Engineer: The target is a WH1 domain-containing protein from Macrostomum lignano: LWAEVFTASDNDEAWRRLSDDVVPLNITADHGRCGLLLRLEAKDNRRSEPVLLADVDQRATRMFQATDCFVYWKDEERKCNYGLNFAATGDAEKFMDCFA

The starting minibinder is: SREKRELRRLIDRGFDELIERVERLPGRSPRVEMFLDQLKTAKQMSRERLRRPHLRAGSTLEDVYESFERTHRRLEEELEEVEEEVEEELEEEQ

Predicted complex (target, then binder):
């Protein structure tokens, strides 16, 4: 999966870009945490630090979809929203399939 | 290019029309505010797909246009539902 990464404050109407480019997104299960967390890692291979590294509750996190390609959710711990603008239309659907 | 600029204008006009309709609604319930935020998000992200990183990743202007059309149609239908709910709320307050 490939996407641009965005963030917004809870009351902010505008999204701010976190990635300069479309970057690979990796999704893995965290088996040591009740099996309910999915680890999201978005990292530009040319850089050492990931643009996004977050654990998301697979069943409790509510995912929203604004366009065919843009999916976002609220991170309660950080008090902000994160969003993924996928490069391919079908990839947003694949991402959403990871969450119930 | 001329096609890209024309598509950007179409996207802007399409979402701005819906945004203006929502902004003219009486009252600002949480649902109306959430829907307005959804419209603004959809506009921004549709425009982002016209940027070079997306086009380099294999998106075409036709893909962007078709996605915009589907999104706009869905949101316009939802706006009509929101408008009906606002009208019903006003009638109940009489």
């Amino acid at each position: 999966l490939w996407a641009e990464v965005f963030t917004a404050s809870d009351n902010d109407e505008a999204w701010r870009r976190l990635s300069d480019d479309v970057v690979p997104l990796n999704i893995t299960a965290d088996h040591g945490r009740c099996g309910l967390l999915l680890r999201l890692e978005a990292k530009d291979n040319r850089r050492s630090e990931p643009v996004l590294l977050a654990d998301v509750d697979q069943r409790a996190t509510r995912m929203f979809q604004a366009t065919d390609c843009f999916v976002y959710w609220k991170d309660e711990e950080r008090k902000c929203n994160y969003g993924l603008n996928f490069a391919a239309t079908g990839d947003a659907e694949k991402f959403m399939d990871c969450f119930a | 290019s001329r096609e890209k600029r024309e598509l950007r204008r179409l996207i802007d006009r399409g979402f701005d029309e819906l945004i203006e309709r929502v902004e003219r609604l009486p009252g600002r319930s949480p649902r109306v505010e959430m829907f307005l935020d959804q419209l603004k998000t959809a506009k921004q992200m549709s425009r982002e797909r016209l940027r070079r990183p997306h086009l380099r990743a294999g998106s075409t202007l036709e893909d962007v246009y078709e996605s915009f059309e589907r999104t706009h149609r869905r949101l316009e239908e939802e706006l009509e539902e929101v408008e009906e709910e606002v009208e019903e709320e006003l009638e109940e307050e009489q």

Every structure and effect here is a computed prediction, not a measurement.

Is the binder mutant Q44D predicted to bind less or more avidly than the starting design?

Analyst: About equally avidly. Q44, in helix 2, rests against target W15 and hydrogen-bonds to its backbone. The shorter aspartate keeps neither contact, which suggests both are dispensable.

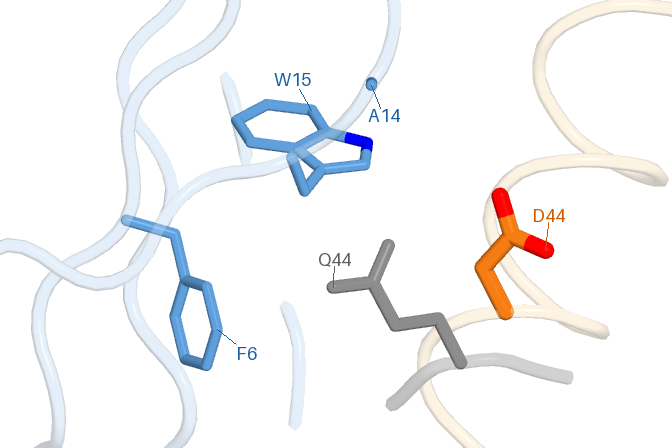
Q44D is shown near target F6, A14 and W15, with the old side chain gray, the new one orange and target residues blue. Here and below, any dashes link polar atoms that lie close in one sampled model; the description keeps to bonds found in a majority of the models.

Engineer: Is predicted binding preserved, improved or reduced following T41D+E48D?

Analyst: Greatly reduced, and the binder cannot be placed reliably. T41 hydrogen-bonds to target W15 and touches A66 and F70, while binder E48 meets target F6 and R17. Burying a charge at 41 is a plausible cause, though this pair does not isolate it.

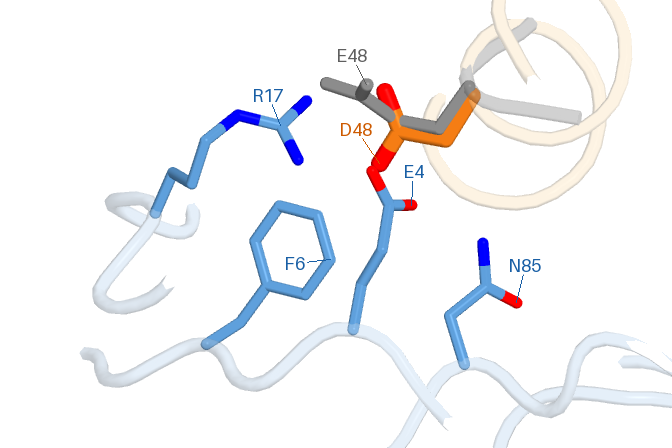
E48D is shown near target E4, F6 and R17, with the mutant laid onto the earlier pose.

Engineer: Is P53R+S59R predicted to strengthen or weaken binding?

Analyst: Neither; it stays about the same. The binder loop gives up P53's contact with target D21, S59's hydrogen bond to the target A87 backbone, and H54's bonds to target E4 and N85. These apparently contribute little.

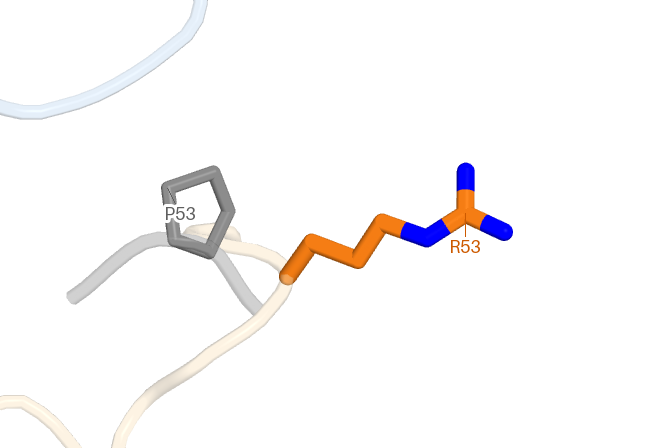
P53R is shown with the old binder laid onto the new pose and no target residue close enough to draw.

Engineer: Label M45E+E48T as a predicted gain, loss or neutral change in binding.

Analyst: A large loss, leaving no dependable model of the complex. M45 nestles among target F6, W15 and F70, an aromatic patch that probably tolerates a carboxylate poorly. Threonine also cannot keep E48's salt bridge to target R17, so either mutation may contribute.

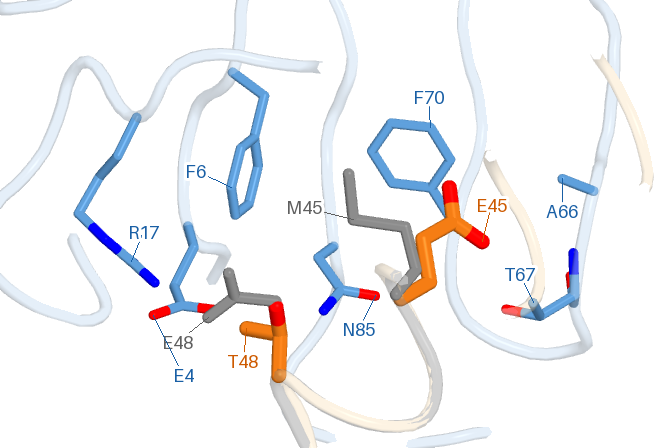
M45E+E48T is laid onto the earlier pose, near target F6, R17, F70 and N85.

Engineer: Should we expect P53V to bind less or more avidly than the running best?

Analyst: About equally avidly. The contact with target D21 disappears again, while binder R52 gains a salt bridge to target E4. The loop seems able to trade contacts cheaply.

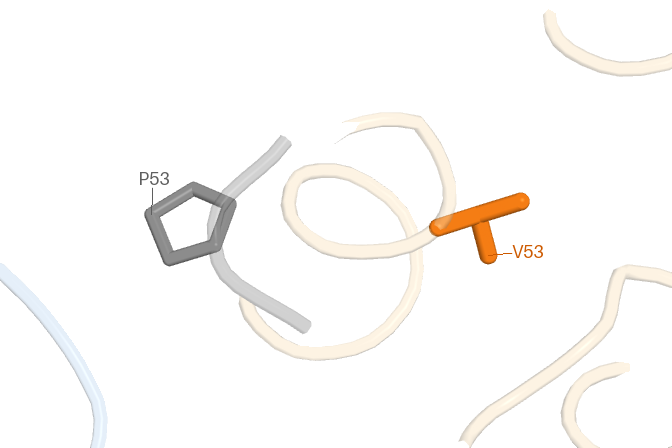
P53V is shown with the old binder laid onto the new pose and no target residue near enough to draw.

Engineer: Does A42V preserve, improve or reduce modelled binding?

Analyst: It reduces it sharply. A42 only grazes target A66 and T67. Valine presses against both, but binder T41 loses target A66 and binder T71 loses target T67. The added bulk probably wedges its neighbours away.

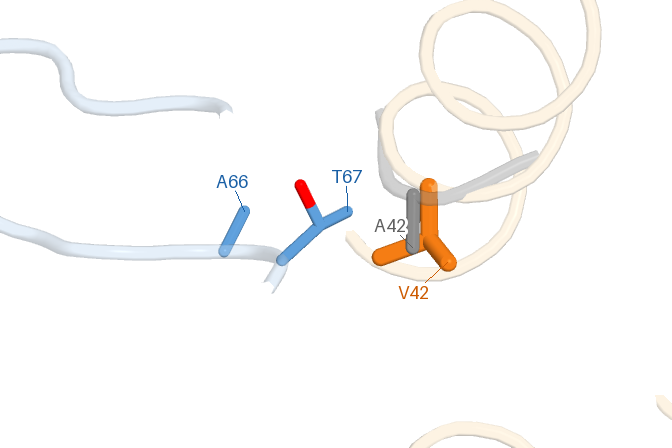
A42V is shown beside target A66 and T67.

Engineer: Is Q38M predicted to strengthen or weaken binding?

Analyst: Predicted to strengthen it, so this mutant becomes the running best. Q38, in helix 2, hardly reaches target Q65, whereas methionine lies against target F64 and A66. A flexible, nonpolar chain likely suits that hydrophobic surface better than an amide.

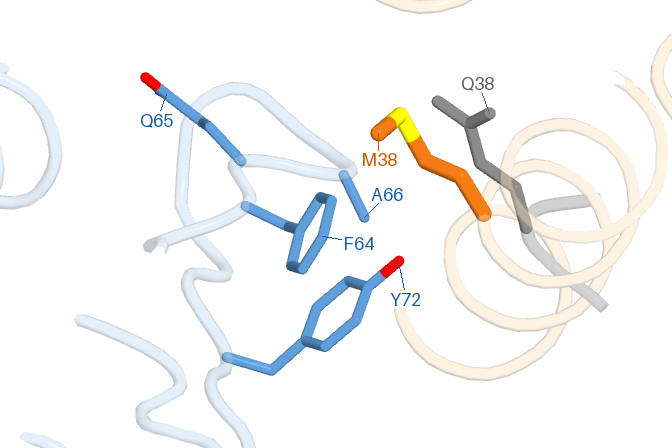
Q38M is shown with target F64, Q65, A66 and Y72.

Engineer: On that background, is A42L+R56K a predicted gain, loss or neutral change?

Analyst: A large loss. Leucine touches target T67 instead of A66, and the binder shifts. In the loop, lysine drops R56's hydrogen bonds to the target backbone at F86 and A87. Crowding at 42 would fit the A42V result, although R56K may share the blame.

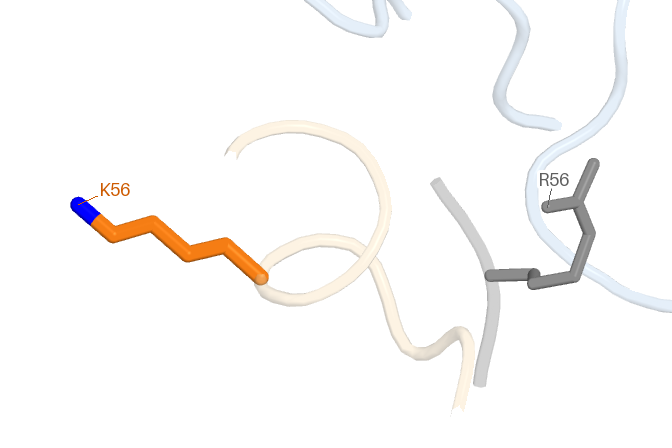
R56K is shown with the old binder laid onto the new pose and no target residue within drawing range.

Engineer: Is R49Q expected to bind less or more avidly than the running best?

Analyst: About equally avidly. R49, in helix 2, merely brushes target C69, and glutamine finds no lasting partner, so there seems little to lose.

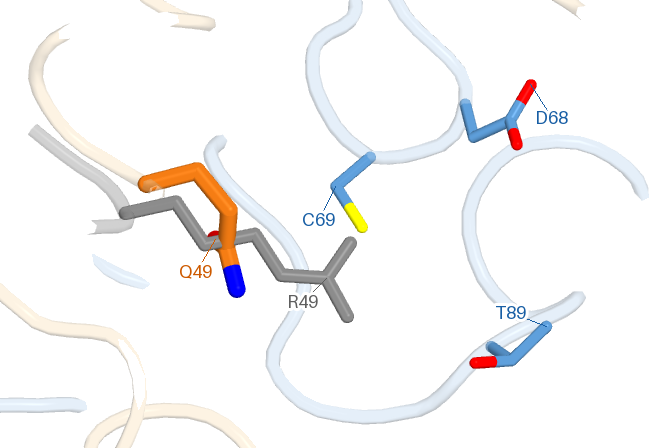
R49Q is shown near target D68, C69 and T89.

Engineer: Is computed binding preserved, improved or reduced following Q44L+E48L?

Analyst: Preserved. Position 44 loses its hydrogen bond to the target W15 backbone, and position 48 keeps target F6 but loses the R17 salt bridge. Even binder T41's hydrogen bond to target W15 goes, suggesting none of these polar links is essential.

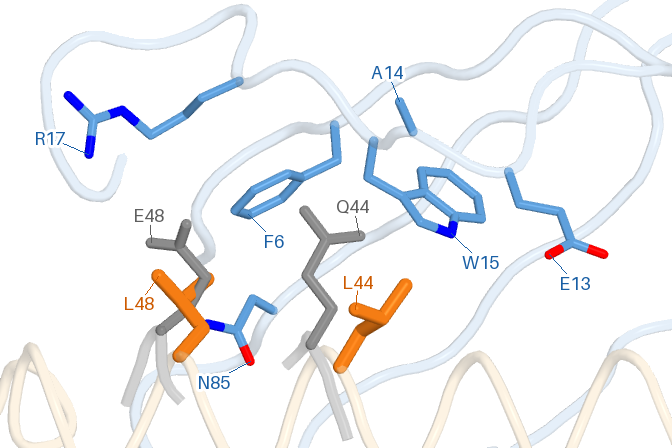
Q44L+E48L is shown with target F6, E13, W15 and R17.

Engineer: Does Q44M strengthen or weaken predicted binding?

Analyst: Neither appreciably. Methionine lies against target A14 and W15, perhaps offsetting the lost hydrogen bond at an apparently tolerant position.

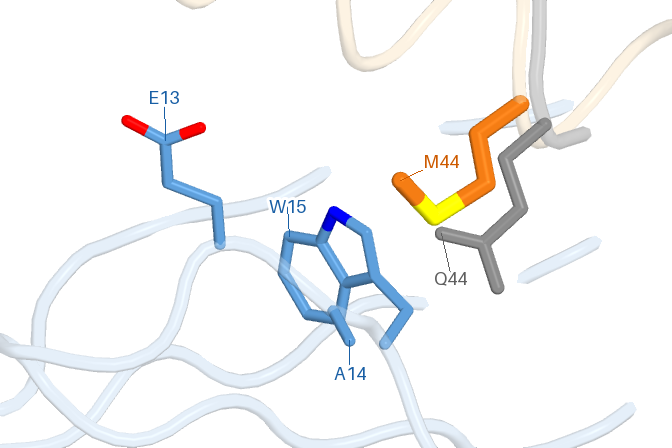
Q44M is shown beside target E13, A14 and W15.

Engineer: Label M34F+T71W as gain, loss or neutral for predicted binding.

Analyst: Loss. Phenylalanine touches target F64, as M34 does. In helix 3, T71 touches target T67, while tryptophan spreads from Q65 to D68, and binder R74 loses its bond to the target Q65 backbone. The large ring may disturb its neighbours, but the mutations' effects cannot be separated.

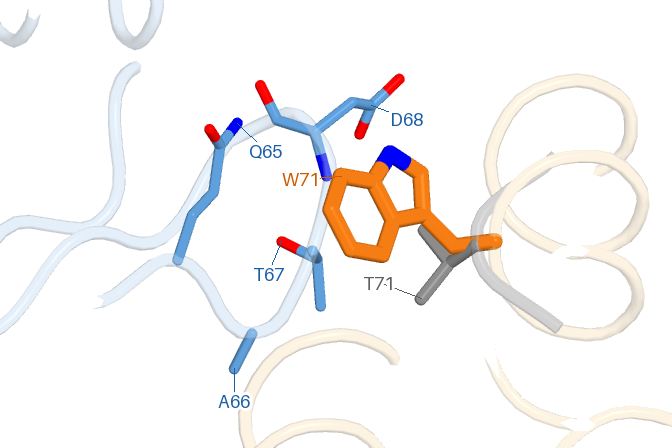
T71W is shown with target Q65, A66, T67 and D68.

Engineer: Is M38I+L55A predicted to bind less or more avidly than the running best?

Analyst: About equally avidly, so the running best still carries only Q38M. Isoleucine keeps target F64 but not A66, and alanine loses L55's loop contact with target E4. Nonpolar contact with target F64 may be enough for a side chain of this size.

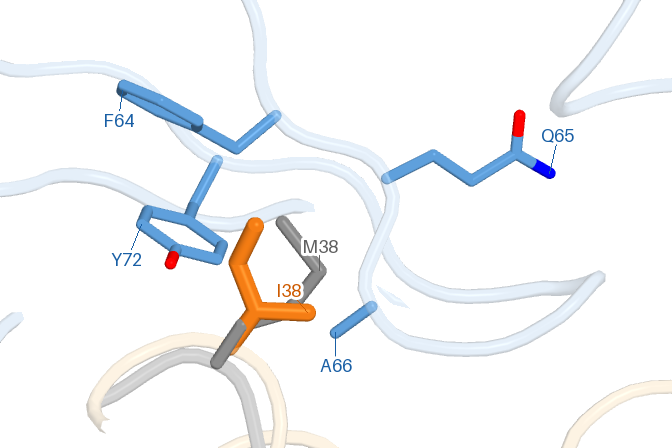
M38I is shown near target F64, Q65, A66 and Y72.

Engineer: Is modelled binding preserved, improved or reduced following D37F+T71N?

Analyst: Improved, and both mutations join Q38M in the running best. D37 scarcely meets target Y72, whereas phenylalanine settles against target W15, Y72 and N81. Asparagine keeps the contact with target T67 and adds a hydrogen bond to the D68 backbone. The aromatic packing, the new bond or both could be responsible.

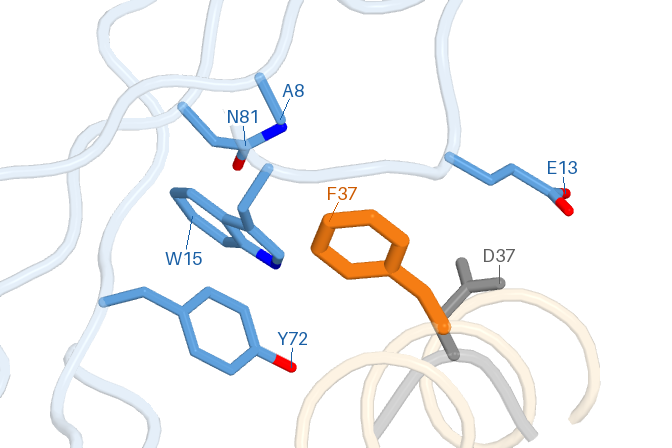
D37F is shown with target A8, E13, W15, Y72 and N81.

Engineer: Is T41M predicted to strengthen or weaken binding?

Analyst: Predicted to weaken it greatly. Methionine touches target W15, A66, F70 and Y72, as threonine does, but loses the hydrogen bond to W15. Binder F37, M38 and A42 also lose contacts. Since Q44L+E48L sheds that bond without evident cost, excess bulk is the likelier explanation.

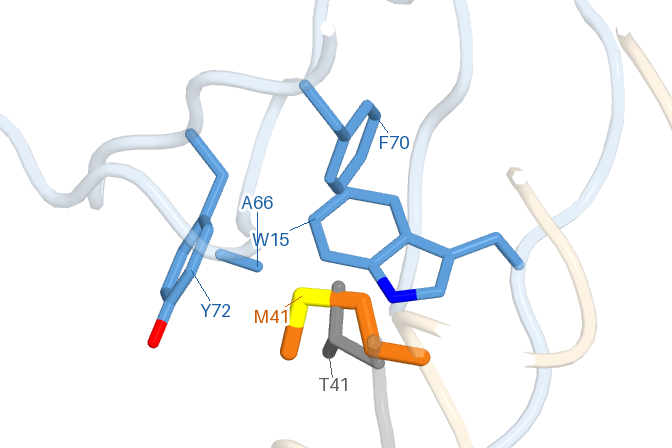
T41M is shown among target W15, A66, F70 and Y72.

Engineer: Is E48D alone a gain, a loss or neutral in the predictions?

Analyst: Neutral. Aspartate retains the salt bridge to target R17, despite sitting near the like-charged target E4. This points toward T41D as the problem in the earlier pair, although the background differs.

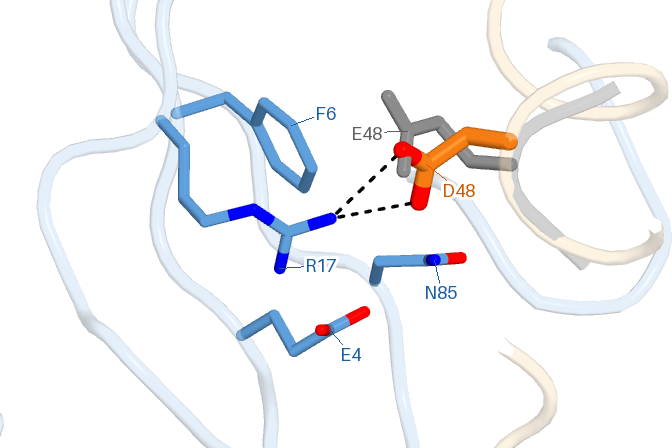
E48D is shown near target E4, F6, R17 and N85.

Engineer: Is M38W expected to bind less or more avidly than the running best?

Analyst: Less avidly. Tryptophan keeps methionine's contacts with target F64 and A66, and the residue adds packing and hydrogen bonds with target Q65 and Y72. The contacts do not explain the decline.

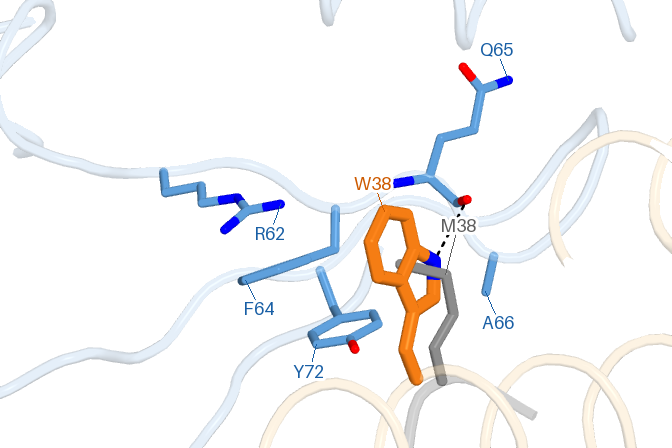
M38W is shown with target R62, F64, Q65, A66 and Y72.

Engineer: Which design is best overall?

Analyst: D37F+Q38M+T71N, which has a confidently modelled interface and is predicted to bind far better than the start: SREKRELRRLIDRGFDELIERVERLPGRSPRVEMFLFMLKTAKQMSRERLRRPHLRAGSTLEDVYESFERNHRRLEEELEEVEEEVEEELEEEQ

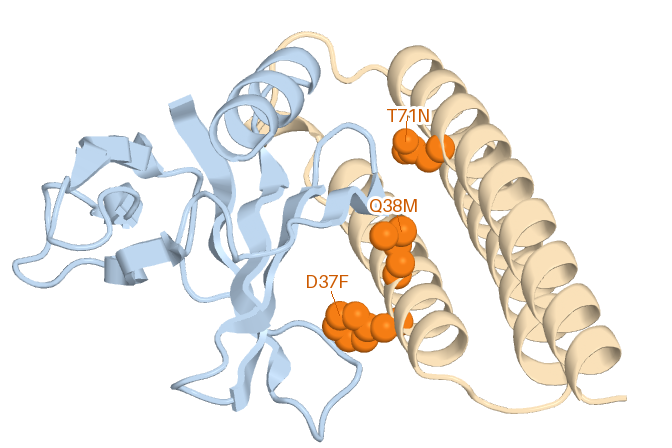
The final complex is shown with the target pale blue, the binder pale orange and the D37F+Q38M+T71N side chains as orange spheres.

Engineer: What does this target want from a binder?

Analyst: The predictions favor a largely nonpolar face on helix 2, closely fitted to the target's aromatic residues. That means phenylalanine at 37 against target W15 and Y72, methionine or perhaps isoleucine at 38 against target F64, and methionine at 45 against target F6, W15 and F70. Between them, they favor small residues: threonine at 41 and alanine at 42. In helix 3, asparagine at 71 reaches the target D68 backbone. The evidence for 37, 45 and 71 comes only from paired mutations.

Binder positions 44, 48 and 49, and loop positions 53, 55 and 59, accept substitutions with no predicted benefit. The predictions argue against extra bulk at 41 or 42 and tryptophan at 38, and less certainly against acidic residues at 41 or 45 and tryptophan at 71.